Our target is a histidine kinase from an Acidobacteriota bacterium, possibly just one domain of it, and our binder is a 64-residue minibinder.

The target sequence: MHASEFDEAWDDDLASREREEQQLGEVILAAPIRDLEPPAAVRVPESATIESVIRLMLERGLGAVLVQRDGRTVGIFTERDVLRRVVSCAVAQDQPVSEVMTPDPDSLGPDDGVAFALNRMIVGGFRHIPIVDDEGEPVAMLSQRDVVAFIVSRMPKRILNLPPDPRLEARTPDGG

The starting binder: DDDDDDDDIDEWFERIFQILKYIIYYFALIYMKNGDEEAKRIVEIAERLKDILLDLYEIMKALR

Modelled complex:
């Protein structure tokens, strides 16, 4: 028996499967952000008080808002900032939201690929990116949840047949 | 049939996420007003719980 012939046939089958998976991944990751239909961005003036912004976010169920000065986005304020920059830092409720916002947030356009959004969120450690049009006008707010849900919903179930739950394996070494 | 069950689960998670956002914002406002340390702890716990439930929900959607 020629082991090299068997290895070549097996390698050709693996290469065909890898090509199909690569092509699907390229289509999903190349999808433009507008295909995710992210919700419209809600905007607040930079002078709005922290209390008023949190109250707005409470009343409308928002995960993030854009902070504006003279019609331009100068920052982003998120649910996570409530814990990290408001509650943890003992700020006064009547201070402006600009004191606790993340200044000059990264942004993407509606035609930018999902891969760019995911990479920026992972590398930057943030969960929201404003989506701006060619004129710099914020038209939507993209969340990490929206990106992951989009990718997962379009993956074939065959690819999602994963080995035993990684969380259980991690718990075994720790909780042992 | 099975699609209806998935829609019910999606609505259940949506409702839970809305409740957790409400808790985070409401108790953050209480803490800012009067320094209530229990309110601060509630914000911290709710935020952590929300992160865990987000991960769980994404896994459950992947298993469909």

The binder lays two helices across a largely helical site. The target offers a nonpolar stretch around Ile54, Met57 and Leu58, a loop at Gly61 and Leu62, and more nonpolar surface at Val82, Leu83, Val86 and Val87. Its charged residues here include Glu79, Arg127 and Arg145.

None of these binders has been made or tested, so every structure and every effect on binding is a prediction. All mutations are in the binder, and we compare each variant with the best design so far, which we call the reference.

## Variant 1

We begin with Met32→Trp and Glu47→Pro, and predicted binding is far weaker. In the reference, Met32 in the first helix rests against the target's Ile50, Val86 and Gln93, while Glu47 in the second touches its Leu83. The variant has no reliable placement. Tryptophan may be too bulky and proline may disrupt the helix, but we cannot separate the two.

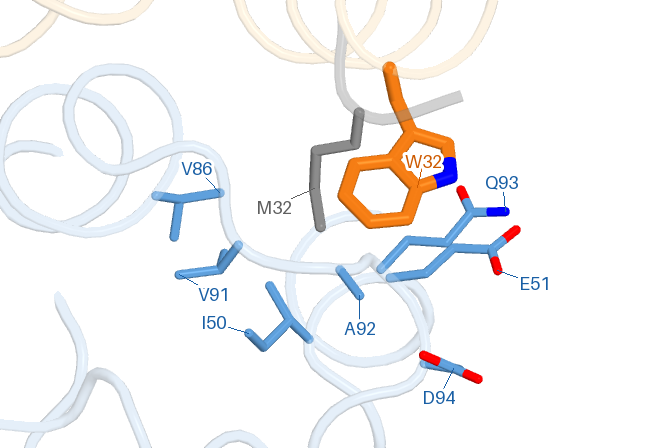
Met32→Trp near the target's Ile50, Val86 and Gln93, with the variant overlaid on the earlier pose, the old side chain gray, the new one orange and target residues blue. These views use one predicted model apiece and draw its polar contacts as dashes; the discussion ignores those that don't recur across predictions.

## Variant 2

Tyr25→Gln with Leu54→Thr comes out far behind in the prediction, with no trustworthy pose. Look at what Tyr25 does in the first helix: it nestles among the target's Ile54, Met57, Leu58, Glu79 and Val82 and hydrogen-bonds to the backbone of its Leu62. Glutamine offers much less nonpolar surface. That is a plausible cause, although binder Leu54, which lies against the target's Arg145, changes too.

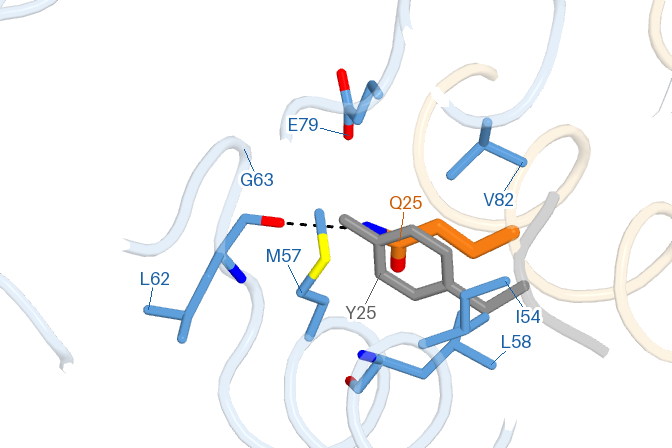
Tyr25→Gln with the target's Ile54, Met57, Leu58, Leu62, Glu79 and Val82.

## Variant 3

Leu54→Ser on its own is predicted to boost binding, and this becomes the reference. The leucine in the second helix leans on the target's Arg145, whereas serine makes no lasting contact. Perhaps a small polar side chain is a better neighbor for that charge, but the contacts alone do not explain the gain.

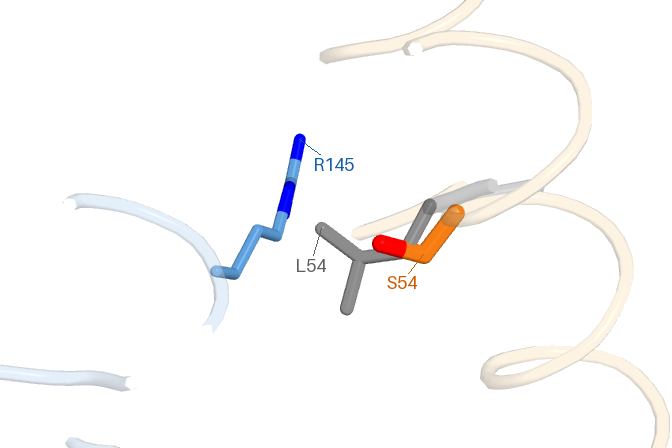
Leu54→Ser beside the target's Arg145.

## Variant 4

Asp2→Gly is predicted to be tolerated, with essentially no change. Neither residue holds on to the target from this spot near the binder's N-terminus, so we keep the reference and its aspartate.

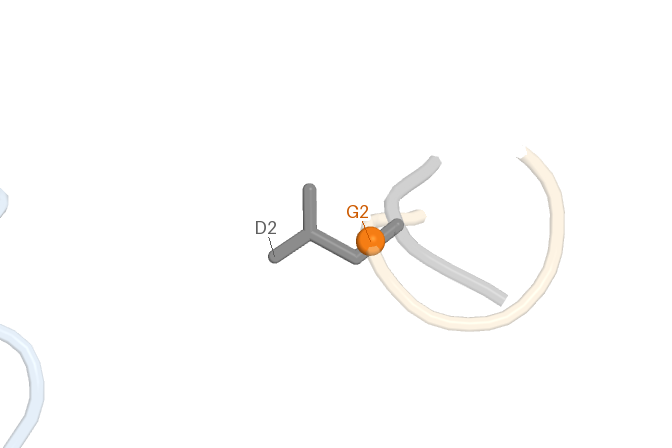
Asp2→Gly, with the old binder overlaid on the new pose and no target residue close enough to draw.

## Variant 5

With Tyr31→Phe and Lys33→Gln, predicted binding is much weaker. Both sit late in the first helix, where Tyr31 contacts the target's Val87 and Lys33 only grazes its Gln93. Removing a hydroxyl and a charge looks modest, yet the binder no longer docks convincingly. The old contacts do not tell us why.

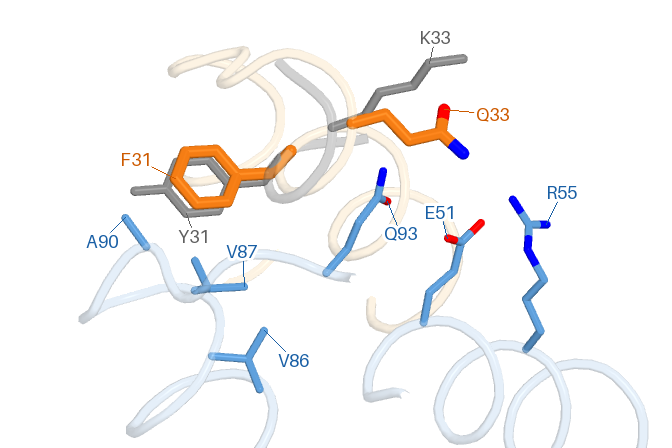
Tyr31→Phe and Lys33→Gln near the target's Val86, Val87 and Gln93.

## Variant 6

Lys21→Arg comes out ahead in the prediction. Lysine, in the first helix, lies along the target's Gly61 and Leu62 and hydrogen-bonds to the Gly61 backbone. Arginine keeps all of that and adds a salt bridge to the target's Glu79. Its broad guanidinium group probably lets it serve both the loop and the acid. We carry Arg21 forward.

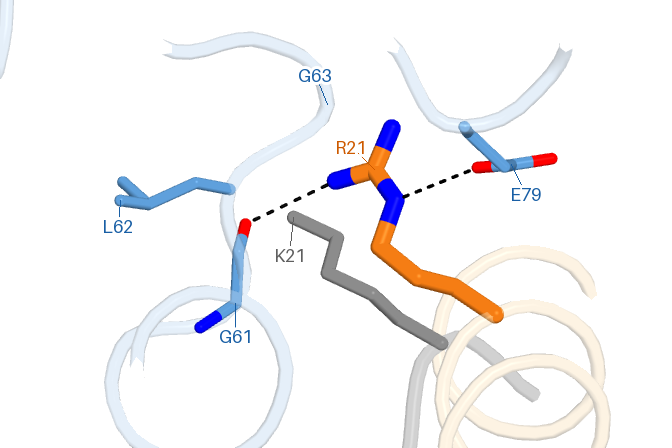
Lys21→Arg with the target's Gly61, Leu62, Gly63 and Glu79.

## Variant 7

The pair Leu29→Met and Lys40→Tyr is predicted to be severely damaging, and the pose becomes uncertain. In the reference, Leu29 in the first helix fits against the target's Glu51, Ile54 and Arg55, and Lys40 in the second lies on its Val87. Both mutations reshape a side chain at the interface, so either could be responsible.

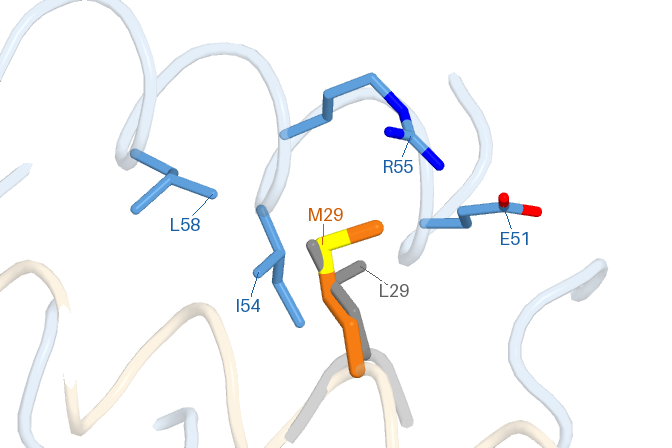
Leu29→Met with the target's Glu51, Ile54, Arg55 and Leu58.

## Variant 8

Tyr31→Leu together with Met32→Tyr falls far behind in the prediction. No dependable pose emerges. We have removed the ring beside the target's Val87 and put one where methionine meets its Ile50, Val86 and Gln93. As with tryptophan earlier, crowding at position 32 is possible, but again a second mutation clouds the reading.

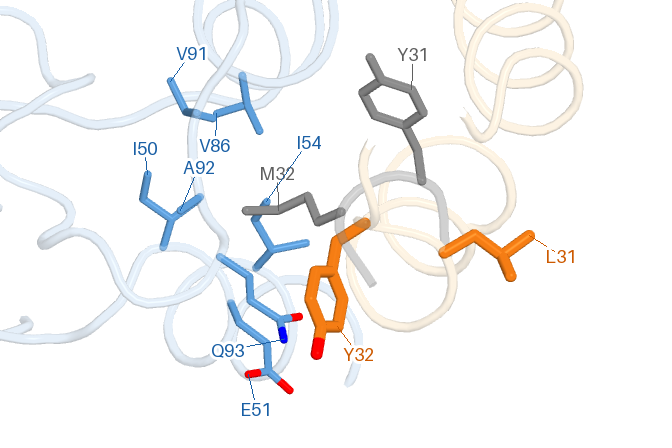
Met32→Tyr and Tyr31→Leu near the target's Ile50, Val86 and Gln93, with the variant overlaid on the earlier pose.

## Variant 9

Leu29→Tyr is predicted to diminish binding sharply. This single mutation is enough to leave the binder without a credible position. The space beside the target's Glu51, Ile54 and Arg55 seems to suit compact, branched leucine, and a longer side chain may not fit. That would also be consistent with the methionine variant.

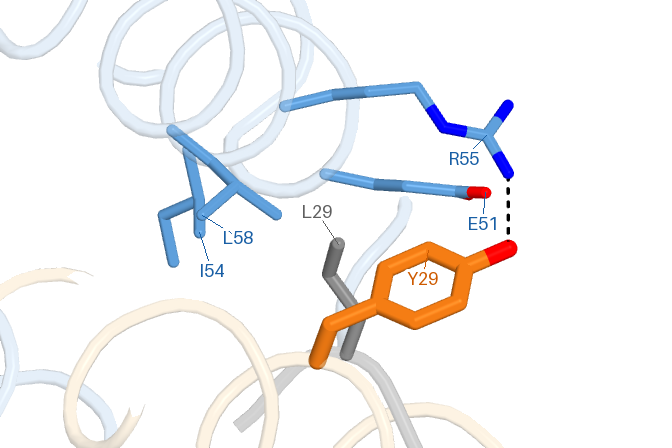
Leu29→Tyr with the target's Glu51, Ile54, Arg55 and Leu58.

## Variant 10

For Tyr25→Met and Met32→Gln, predicted binding is far weaker, and the docking is unresolved. Methionine is nonpolar, but it has neither tyrosine's flat ring nor its hydroxyl for the target's Leu62 backbone. Meanwhile, glutamine brings a polar group toward the target's Ile50 and Val86. Both may contribute.

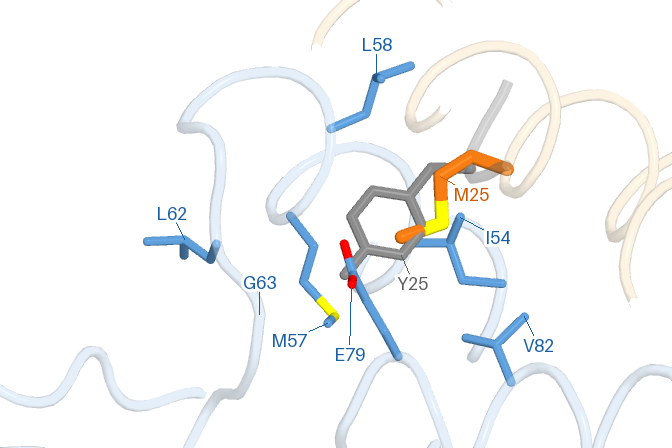
Tyr25→Met among the target's Ile54, Met57, Leu58, Leu62 and Val82.

## Variant 11

Glu14→Val with Asp51→Glu comes out behind in the prediction. In the first helix, valine gives up glutamate's salt bridge to the target's Arg145. In the second, Glu51 preserves aspartate's salt bridge to the target's Arg127 and also lies against that side chain. The lost charge pair is the likelier cause, though it is not tested alone.

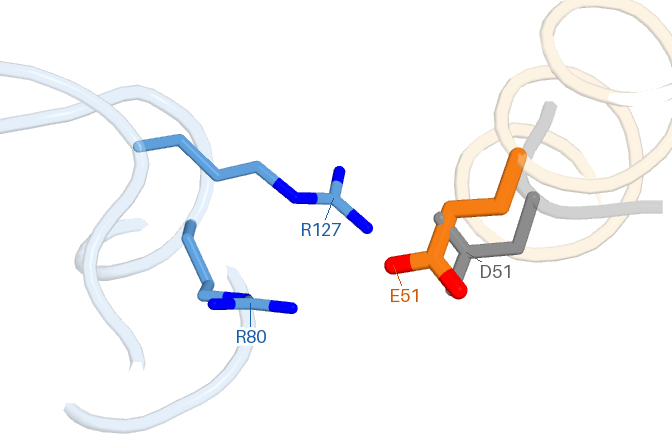
Asp51→Glu with the target's Arg80 and Arg127.

## Variant 12

Asp1→Ser leaves predicted binding about the same. This is the tip of the binder's chain, and neither side chain has a steady partner on the target. The reference stands.

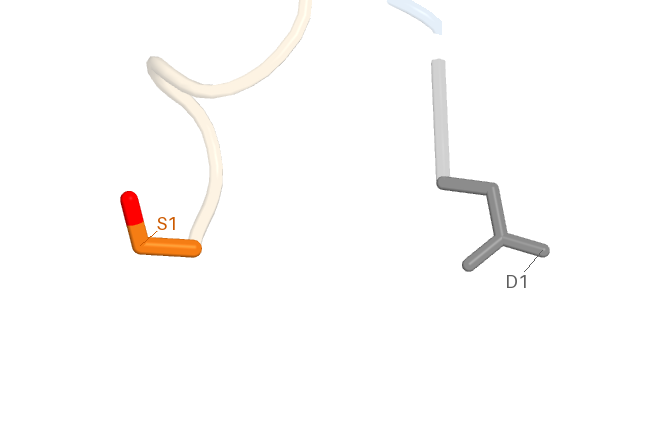
Asp1→Ser, with the old binder overlaid on the new pose and no target residue near enough to show.

## Variant 13

Tyr25→Phe plus Glu44→Leu is predicted to be very damaging, and no pose can be trusted. Phenylalanine keeps the ring but cannot hydrogen-bond to the target's Leu62 backbone. It is tempting to conclude that the hydroxyl is essential. However, Glu44, which touches the target's Leu83 from the second helix, has also changed.

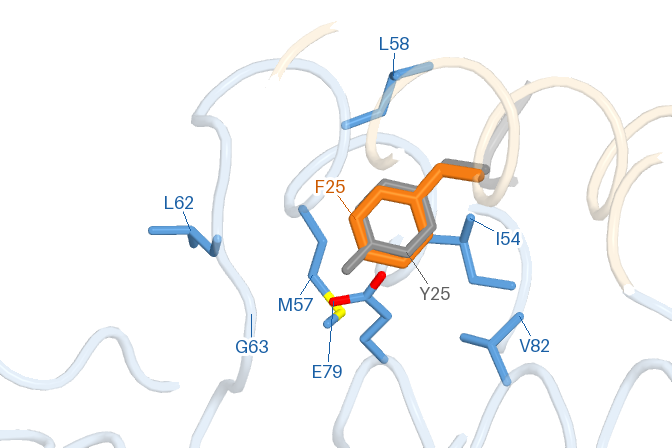
Tyr25→Phe with the target's Ile54, Met57, Leu58, Leu62 and Glu79.

## Variant 14

Tyr25→Asn, by itself, makes predicted binding much weaker. The binder has no clear placement, and here we can attribute that to position 25. Short, polar asparagine probably can neither cover the target's Ile54, Met57 and Leu58 nor reach its Leu62 backbone.

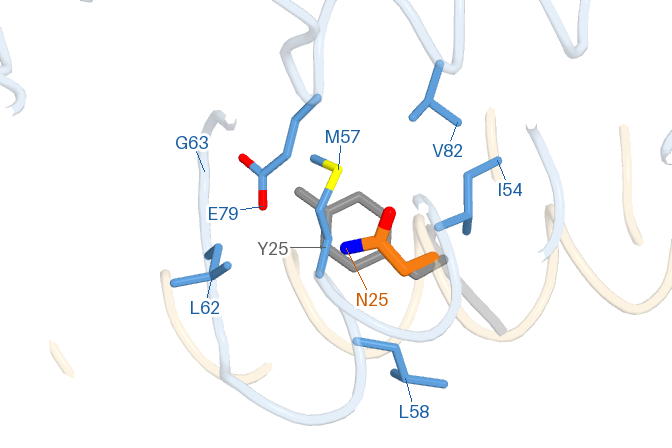
Tyr25→Asn with the target's Ile54, Met57, Leu58, Leu62 and Val82.

## Variant 15

Gln18→Asp and Met32→Leu are predicted to be advantageous, and both enter the reference. Leucine retains the contacts with the target's Val86 and Gln93 but drops the one with its Ile50. Position 18, also in the first helix, has no steady contact before or after. A compact nonpolar residue may suit position 32, but these contacts do not reveal which mutation helps.

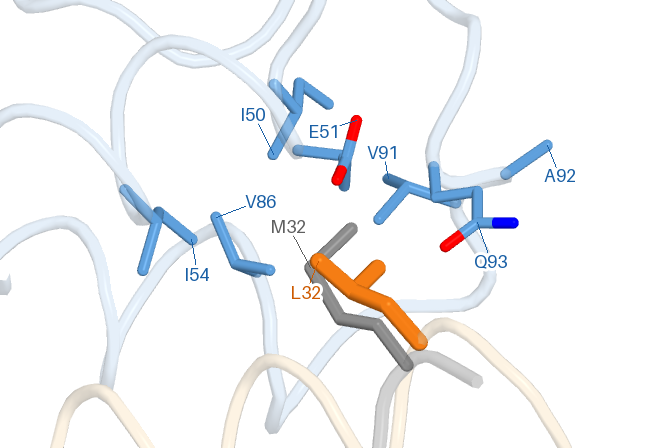
Met32→Leu near the target's Ile50, Val86 and Gln93.

## Variant 16

Now take Asp1→Ser, Glu47→Tyr and Lys61→Ala: predicted binding is stronger. Glu47 holds a negative charge close to the target's Glu79. Tyrosine removes that clash of charges, keeps touching the target's Glu79 and Leu83, and reaches its Arg80. Positions 1 and 61 have no steady contacts either way, while binder Asp6 gains a salt bridge to the target's Lys157.

Tyr47 is the natural explanation, especially as Ser1 was neutral earlier, but it is not isolated. All three mutations go forward.

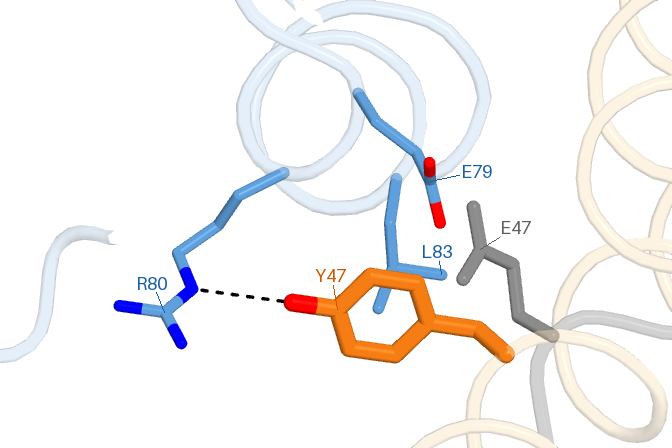
Glu47→Tyr with the target's Glu79, Arg80 and Leu83.

## Variant 17

Ile24→Gln is predicted to be tolerated, without a clear gain or loss. In the first helix, isoleucine's contact with the target's Glu79 gives way to a hydrogen bond with that residue's backbone. Binder Tyr26 and Tyr57 pick up the target's Leu58 and Val148, respectively, while binder Lys50 stops lying against Glu79. These changes may cancel out, and we keep Ile24.

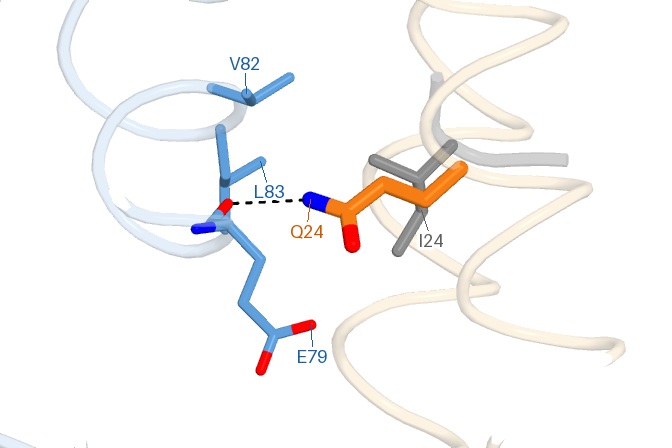
Ile24→Gln with the target's Glu79, Val82 and Leu83.

## Variant 18

Tyr25→His with Leu63→Asn comes out far behind in the prediction. Histidine still meets the target's Ile54, Met57, Leu58 and Glu79, but loses its Val82 and the hydrogen bond to its Leu62. Binder Arg21 and Tyr26 gain contacts, and binder Ile24 loses touch with the target's Glu79. Position 63, late in the second helix, only brushes the target in either form, so the smaller ring at 25 is the likelier cause.

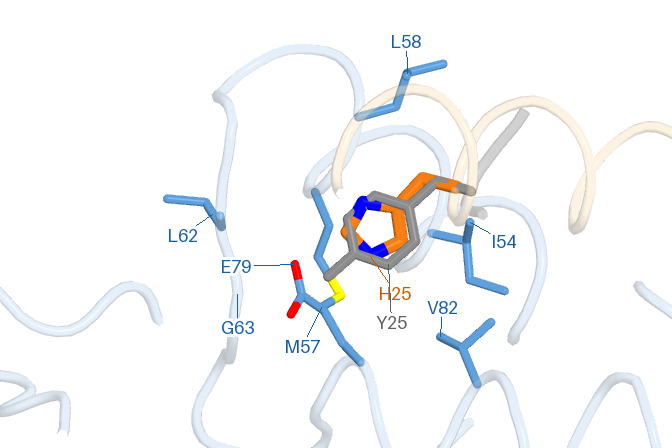
Tyr25→His with the target's Ile54, Met57, Leu58, Leu62, Glu79 and Val82.

## Variant 19

Asp10→Ile and Glu58→Leu are predicted to boost binding, and we keep both. Asp10 in the first helix has no steady partner, but isoleucine settles against the target's Ala149, Val152 and Ser153. Glu58 in the second just skims the target's Gln144, whereas leucine reaches its Leu118 and Ile122. Each swap appears to cover nonpolar surface that an acid suits poorly, though we cannot divide the credit.

Elsewhere, binder Asp55 gains a salt bridge to the target's Arg127, Asp2 forms a backbone hydrogen bond with the target's Lys157, and Arg21 lies against the target's Glu79.

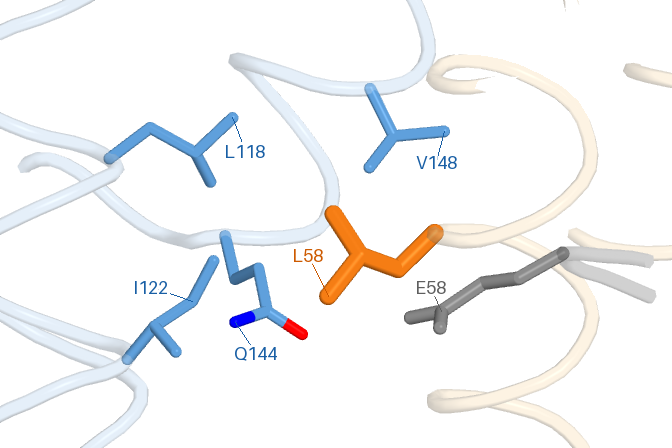
Glu58→Leu with the target's Leu118, Ile122, Gln144 and Val148.

## What the predictions favor

Variant 19 is the best design overall, with far stronger predicted binding than the start and a confidently modelled interface.

Its sequence: SDDDDDDDIIEWFERIFDILRYIIYYFALIYLKNGDEEAKRIVEIAYRLKDILSDLYLIMAALR

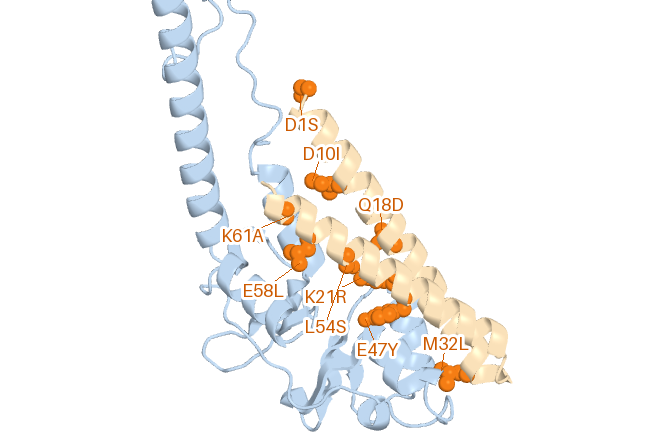
The final complex, with the target pale blue, the binder pale orange and side chains that differ from the start as orange spheres.

So what does this target want? The predictions favor tyrosine at binder position 25, with its ring against the target's Ile54, Met57, Leu58 and Val82 and a hydrogen bond to the Leu62 backbone. They favor leucine at binder positions 29 and 32, and keeping Tyr31 beside the target's Val87. Farther along, the best design covers the target's Val152 with Ile10, and its Leu118 and Ile122 with Leu58.

Around those nonpolar contacts, the predictions favor complementary charges. Binder Arg21 and Lys50 pair with the target's Glu79, with neutral Tyr47 alongside. Binder Asp51 and Asp55 pair with the target's Arg127, Asp6 with its Lys157, and Glu14 and, in the final model, Asp18 with its Arg145. Near that last arginine, serine is preferred to leucine at binder position 54.

The clearest things to avoid are replacing Tyr25 and putting a bulky ring at position 29. With less certainty, because those mutations came in combinations, the predictions also argue against aromatics at 32, proline in the second helix, losing the acid at 14, and keeping an acid at 47 next to the target's Glu79.